How does a small protein grip a helical surface where oily side chains sit among charged ones? The binder has to cover the first kind while leaving the second with water or a polar partner. That is the problem posed by this site on a phage terminase small subunit from Staphylococcaceae. All the structures and outcomes here are model predictions, not experimental results.

The target: MAAAKTEKTKEQRIRTEYNRIKKSYKPLPKESMNVVEGLIKRAAFMRISLEDMEEDLMENGSVEMFSQSDNQIPYERERPVARLYNTMNGNYQKIIRELTSHLPKDVKEKLDSPEDIMTQFSKLRGDD

The starting design, a 92-residue minibinder: SDEEARRELRRAAERLKSNPDADTPFFFAALRAVMAGLVDDVVPALADVDFSSFTAEDLSELITALRFFMEDDPQAQPVLERLRAALERLRQ

Structure prediction before any mutation:
């Protein structure tokens, strides 16, 4: 118990992000909330995973020297994390666009882009 | 779509049985299916997998996803225990 409280786990970071996004949708009726619940969960998981992959890519690059055996001359190939990042980021953008379509119209009309929407909801709901 | 995720998982699981180097494609397909909530497809697909070729990072990510997306489903518990045991073995 105490060890888990001294450092945020990836699970805790995801749950925090989930709660942050969910606050923007709490005024919705329960039927509408059921529709967006899965999207919010996926958005939260993907956001945290993408952030971690971005840090890895910033530190280590998107390419590695690879050989299947010590006798083979190494060659460049795309790291698996770079491939996963590209796929997940594309899917994340689709999820954000779909989530945006469920926002109250007055909030949606104030926003410029999907990325801005998530950032602006954090500021509107929480810390200022 | 859900059906595309099911098809990709099934295909990746079959490839993994005959080719140990297919672990990364299987991981991606499994992760996608977990995020889609497809417990009836994910649990059987993971039941027969030898996780010794997976990285600790991939196992940890699968465990995290299963706990987050399928935490209330008792079908996922045996798979979670297998994944945790495999992760512990890799870290010894």
């Amino acid at each position: 118990m105490a060890a888990a409280k001294t450092e945020k786990t990836k699970e805790q970071r995801i749950r925090t992000e989930y709660n942050r996004i969910k606050k923007s949708y709490k005024p919705l009726p329960k039927e509408s909330m059921n529709v967006v619940e899965g999207l919010i969960k996926r958005a939260a998981f993907m956001r945290i995973s993408l952030e971690d992959m971005e840090e890895d890519l910033m530190e280590n690059g998107s390419v590695e020297m690879f050989s299947q055996s010590d006798n083979q001359i190494p060659y460049e190939r795309e790291r698996p994390v770079a491939r996963l990042y590209n796929t997940m980021n594309g899917n994340y953008q689709k999820i954000i666009r779909e989530l945006t379509s469920h926002l109250p119209k007055d909030v949606k009309e104030k926003l410029d882009s999907p990325e801005d929407i998530m950032t602006q909801f954090s500021k509107l709901r929480g810390d200022d | 779509s859900d059906e595309e995720a099911r098809r990709e998982l099934r295909r990746a699981a079959e490839r993994l049985k005959s080719n140990p180097d297919a672990d990364t494609p299987f991981f991606f397909a499994a992760l996608r299916a977990v995020m889609a909530g497809l417990v009836d497809d994910v649990v059987p697909a993971l039941a027969d997998v030898d996780f010794s070729s997976f990285t600790a990072e991939d196992l940890s990510e699968l465990i995290t996803a299963l706990r987050f997306f399928m935490e209330d489903d008792p079908q996922a518990q045996p798979v979670l225990e297998r994944l945790r045991a495999a992760l512990e073995r890799l870290r010894q």

The binder meets the target with its second and fourth helices. Each mutant is built on and compared with the reference, the best design so far. Substitutions are always in the binder.

## Mutant 1: M35Y

M35, on helix 2, rests against the target's R42, F45 and M46. How would tyrosine fare there? Likely far worse than the reference. No reliable complex emerges, perhaps because a rigid ring cannot fit where methionine bends.

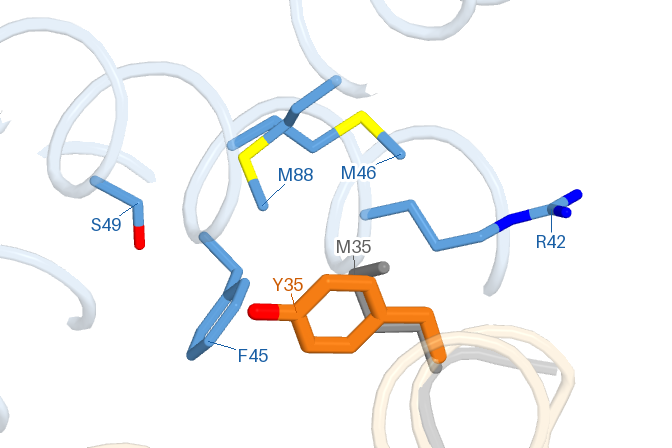
M35Y overlaid on the earlier pose near target R42, F45 and M46, with the old side chain gray, the new one orange and target residues blue. Here and below, any dashes link polar atoms that lie close in one sampled model; the text follows the consensus of the predictions, so the two can differ.

## Mutant 2: F27A+F28A+E71M

On helix 2, F28 packs against target L84 and F27 grazes it, while loop residue E71 pairs with target R15. Is this a gain-of-binding variant? No, predicted binding drops sharply, and the pose becomes uncertain. Lost aromatic surface and a lost salt bridge could both contribute.

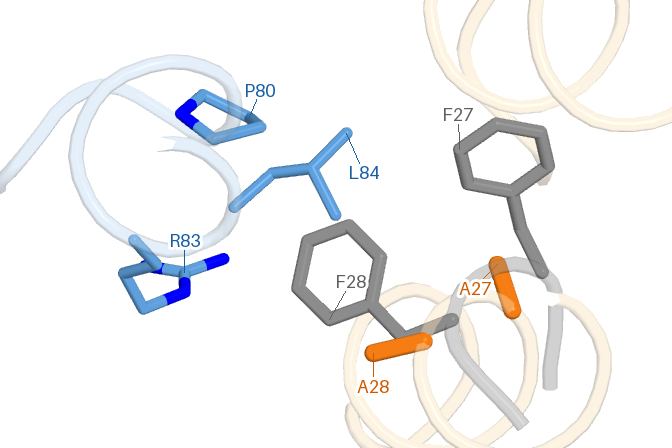
F27A and F28A near target P80, R83 and L84.

## Mutant 3: R67N

R67, on helix 4, forms a salt bridge with target E11. What is asparagine likely to do to binding? Likely enhance it, and R67N enters the reference. N67 hydrogen-bonds to E11, so a short, neutral amide may keep the polar contact without having to immobilize a long arginine.

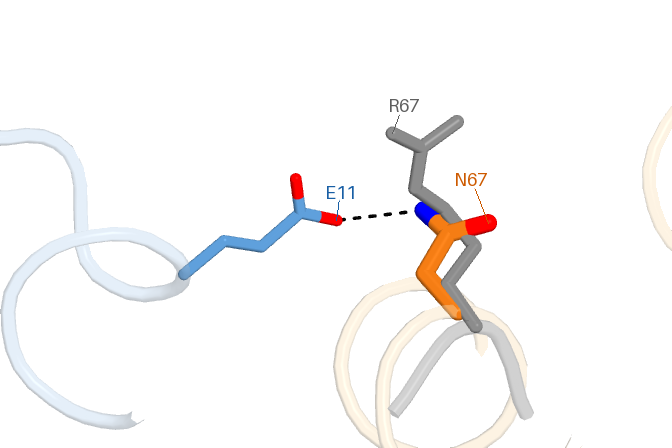
R67N beside target E11.

## Mutant 4: D21R+F68Y+E71A

F68, on helix 4, contacts target I14, R15, K41 and F45. In the loops, D21 brushes target Q68 and E71 now has no steady partner. Does this trio make a weaker binder? Yes, the prediction is weaker. Y68 keeps I14, K41 and F45 but loses R15 and the backbone hydrogen bond to K41, although F28 gains target T87. R21 and A71 make no lasting contact. The added hydroxyl may unsettle the ring, but it is not tested alone.

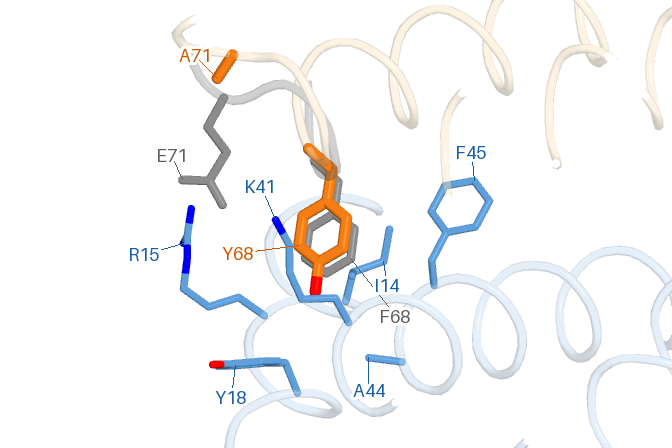
F68Y and E71A with target I14, R15, K41 and F45.

## Mutant 5: L31M+E61M+F69L

L31 on helix 2 and E61 and F69 on helix 4 all touch target F45. E61 also bonds with target K10 and S49, and F69 lies against K41 and R42. If only improvements count, does this mutant qualify? It doesn't; predicted binding falls steeply, with no dependable pose. Changing so much around F45 may dismantle its packing.

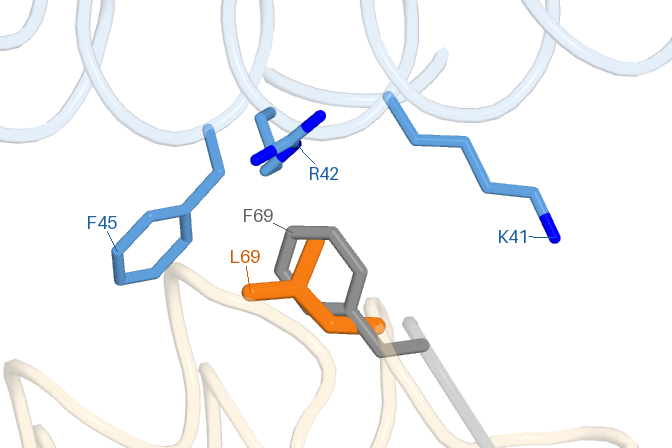
F69L near target K41, R42 and F45.

## Mutant 6: M35N

M35 currently covers target F45 and M46. How would asparagine compare? Likely much worse. N35 makes a backbone hydrogen bond with R42 and still touches F45, but the M46 contact goes, as does E61's packing on F45. In this pose, the amide seems a poor trade for oily surface.

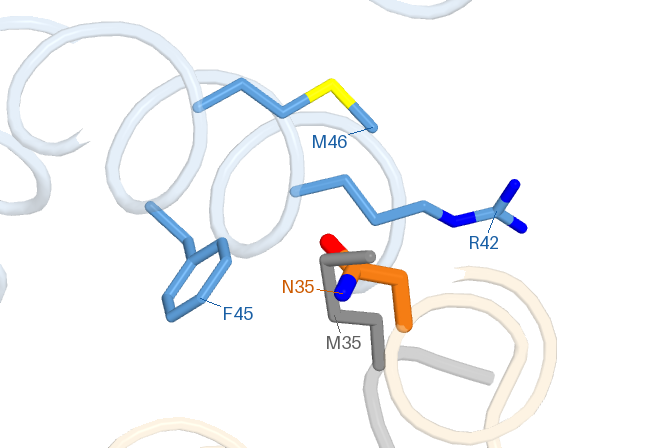
M35N with target R42, F45 and M46.

## Mutant 7: T24E+R32N

On helix 2, T24 skims target P80 and R83, while R32 has no regular partner. Should this pair count as a gain? Yes, it gains predicted binding, and both substitutions carry forward. E24 forms a salt bridge with R83, and N32 lightly touches target N91. The charge pair is a plausible cause, though removing the arginine may matter too.

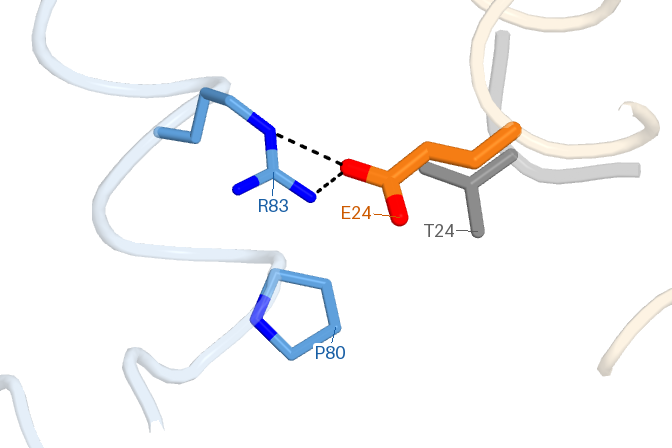
T24E near target P80 and R83.

## Mutant 8: N67S+F68D

N67 hydrogen-bonds to target E11, and F68 nestles among I14, R15, Y18, K41 and F45. What are serine and aspartate likely to do? Likely diminish binding greatly. The model finds no convincing pose. Aspartate probably cannot replace the ring's broad nonpolar contact, even with positive charges nearby, though serine may share the blame.

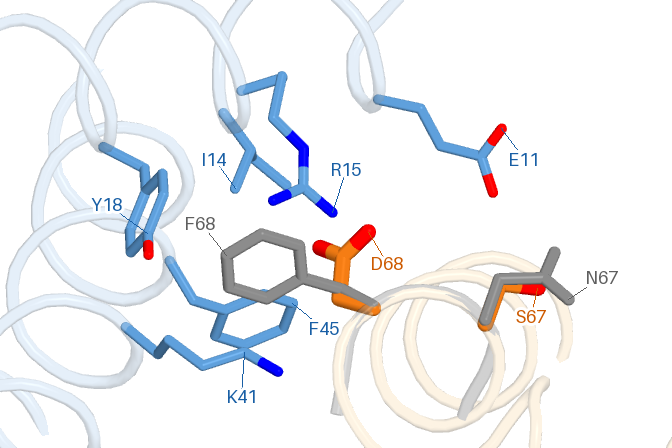
N67S and F68D overlaid on the earlier pose near target E11, I14, Y18 and F45.

## Mutant 9: E61D+F69L

E61 reaches target K10, F45 and S49, and F69 leans on K41, R42 and F45. Do these conservative swaps weaken the binder? Yes, severely, according to the prediction, which leaves its placement unresolved. Charge and oiliness are preserved, so the missing ingredient may be reach or shape.

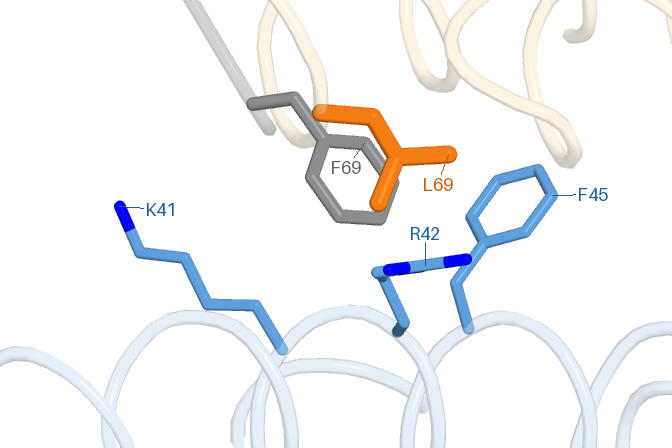
F69L beside target K41, R42 and F45.

## Mutant 10: F28Q+E61L+F69Y

F28 sits on target L84, E61 pairs with K10, and F69 covers K41, R42 and F45. Does this set earn a place? It doesn't; expected binding goes far down. The binder docks differently, with Q28 lacking a stable contact, L61 on target P80 and L84, and Y69 on F45, S49, M53 and M88. These new contacts apparently cannot replace the original arrangement.

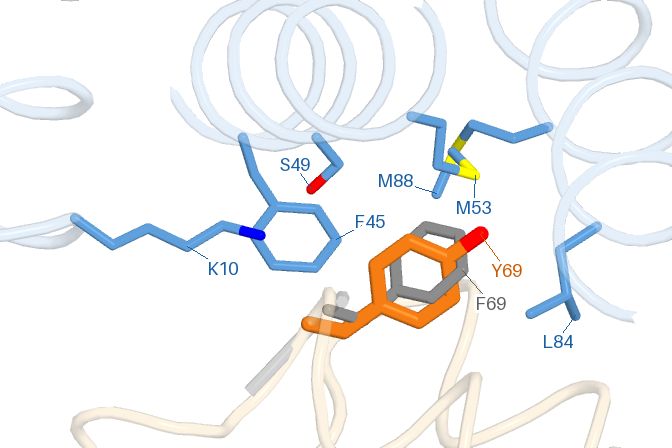
F69Y near target F45, S49, M53 and M88, with the old binder overlaid on the new pose.

## Mutant 11: F27Y+E61D+F68V

F27 just reaches target L84, E61 pairs with K10, and F68 spans the patch from I14 to F45. How would this mutant fare? Likely far below the reference, with no trustworthy complex. Valine may be too small for the ring's space, but the other substitutions cloud that reading.

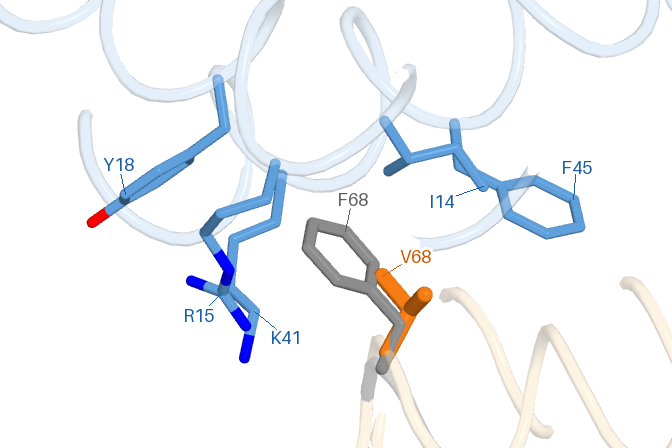
F68V overlaid on the earlier pose among target I14, Y18, K41 and F45.

## Mutant 12: M35T+E61F

M35 touches target R42, F45 and M46, while E61 contacts K10, F45 and S49. Is there a gain here? No, predicted binding is about level, and the reference stands. T35 keeps only F45. F61 gives up the salt bridge but spreads across target F45, S49, M53, L84 and M88. Its new packing may offset the losses.

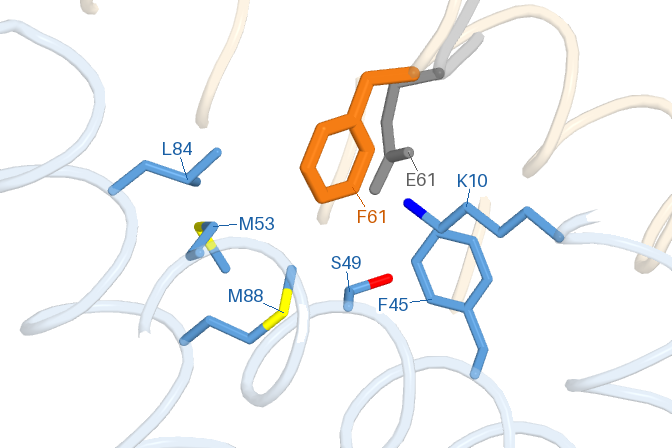
E61F with target K10, F45, M53, L84 and M88.

## Mutant 13: E61I+F69W

E61 and F69 both border target F45, with E61 also bonded to K10 and S49. What is this pair likely to do? Likely cut binding substantially. I61 finds target F45, L84 and M88, and W69 keeps the old ring's partners. However, F68 loses F45 and its hydrogen bond to K41, E71 loses a salt bridge to R15, and binder E57 approaches the like-charged target D56. The bulkier tryptophan may be displacing its neighbor.

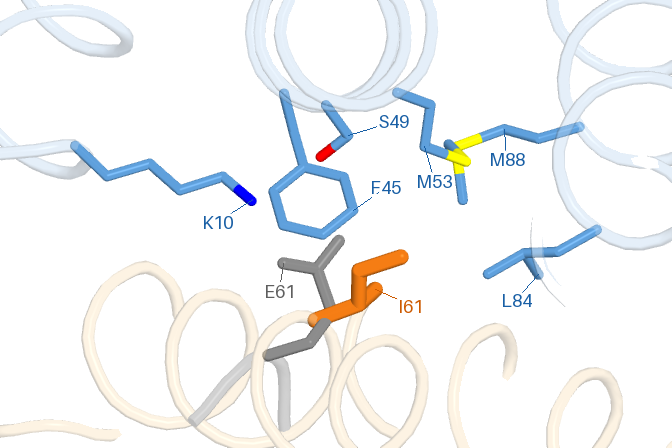
E61I with target K10, F45, L84 and M88.

## Mutant 14: L31M+M35N+A36N

Along helix 2, L31 packs against target F45, M35 covers R42, F45 and M46, and A36 has no consistent partner. Is the result a weaker binder? Not weaker; it is predicted to be stronger, and becomes the reference.

The pose shifts. N35 makes backbone hydrogen bonds with target R42 and N91, bonds through its side chain to T87 and N91, and rests on M88. M31 and N36 make only glancing contacts. Binder F28 adds target P80 and V81, and V34 settles onto F45, while E24 loses its salt bridge and E61 leaves F45 and S49. M35N fared badly alone on an earlier reference, so its value seems to depend on surroundings that bring the amide to polar partners.

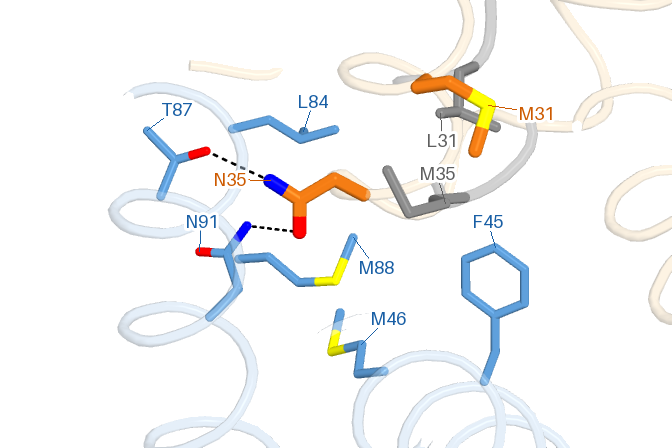
L31M and M35N near target F45, T87, M88 and N91, with the old binder overlaid on the new pose.

## Mutant 15: A5V+V34A+N35M

A5, on helix 1, has no steady target contact. V34 touches target F45, and N35 bonds with R42, T87 and N91. Does this combination count as an improvement? It doesn't; modelled binding drops a long way. M35 packs against R42, F45, M46 and M88, and N36 gains a hydrogen bond to R42. But position 35's hydrogen bonds vanish, A34 loses F45, and F28 leaves P80 and V81, which suggests these contacts support one another. V5 still has no partner.

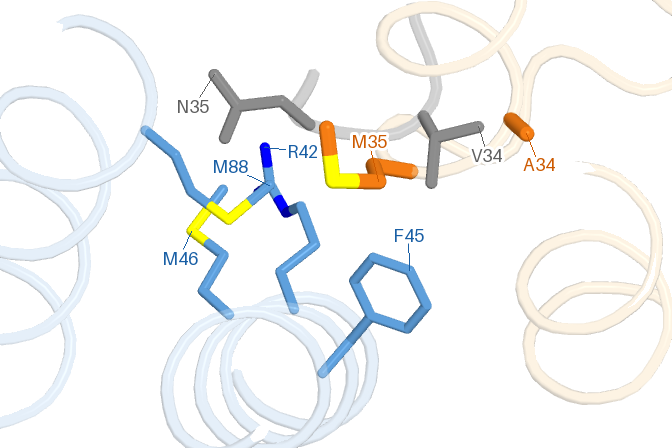
V34A and N35M near target R42, F45, M46 and M88, with the old binder overlaid on the new pose.

## Mutant 16: M31W+N35Y+F69E

M31 grazes target F45 and L84, N35 bonds with R42, T87 and N91, and F69 lies on K41, R42 and F45. How would this mutant compare? Likely far worse, without a credible pose. The big rings may crowd helix 2's contact face, while glutamate removes aromatic packing from helix 4.

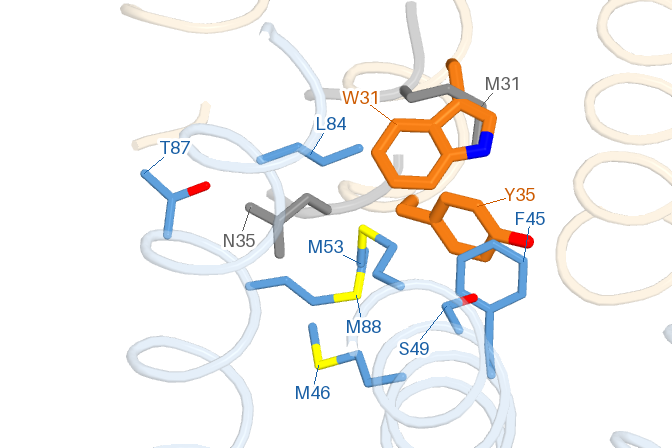
M31W and N35Y overlaid on the earlier pose near target F45, L84, T87 and M88.

## Mutant 17: E61D+F69D

E61 pairs with target K10, and F69 lies along K41, R42 and F45. Do aspartates bring a gain? No, a large loss is predicted, and no firm pose appears. K41 and R42 might seem to invite an acid, but their long stems and neighboring F45 probably suit a ring better.

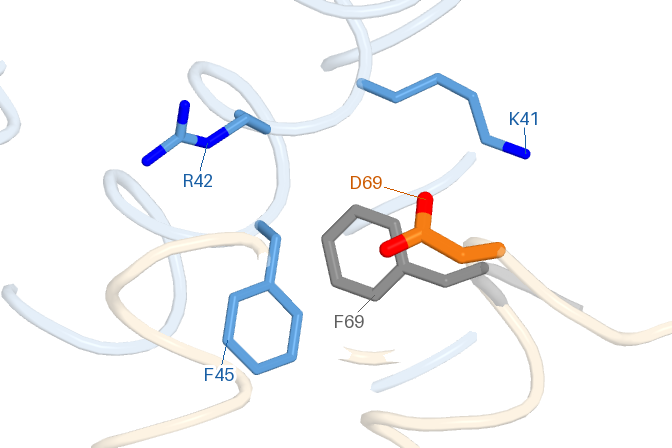
F69D overlaid on the earlier pose beside target K41, R42 and F45.

## What this target wants

The best design is mutant 14, which carries T24E+L31M+R32N+M35N+A36N+R67N. It has a confidently modelled interface and is predicted to bind far better than the start.

Its sequence: SDEEARRELRRAAERLKSNPDADEPFFFAAMNAVNNGLVDDVVPALADVDFSSFTAEDLSELITALNFFMEDDPQAQPVLERLRAALERLRQ

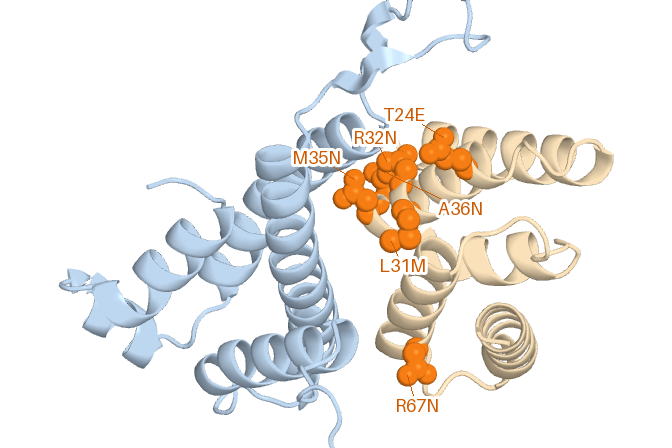
The final complex, with the target pale blue, the binder pale orange and side chains that differ from the start as orange spheres.

The predictions favor a nonpolar cluster around target F45, supplied by binder V34, A65, F68 and F69. F68 also covers target I14 and K41, F69 covers K41 and R42, and F28 forms a separate patch on P80, V81 and L84. Every mutant that replaces one of these three phenylalanines fares worse, though always with other substitutions present.

Around that cluster, the predictions favor well-placed polar groups: N67 for target E11, and N35 for T87 and N91 when its neighbors allow the shifted pose. Position 61 takes glutamate to reach target K10, although phenylalanine breaks even alongside M35T in the earlier pose.

They argue against tyrosine at 35, aspartate at 61, and trading the rings at 68 and 69 for acids merely because positive charges lie nearby.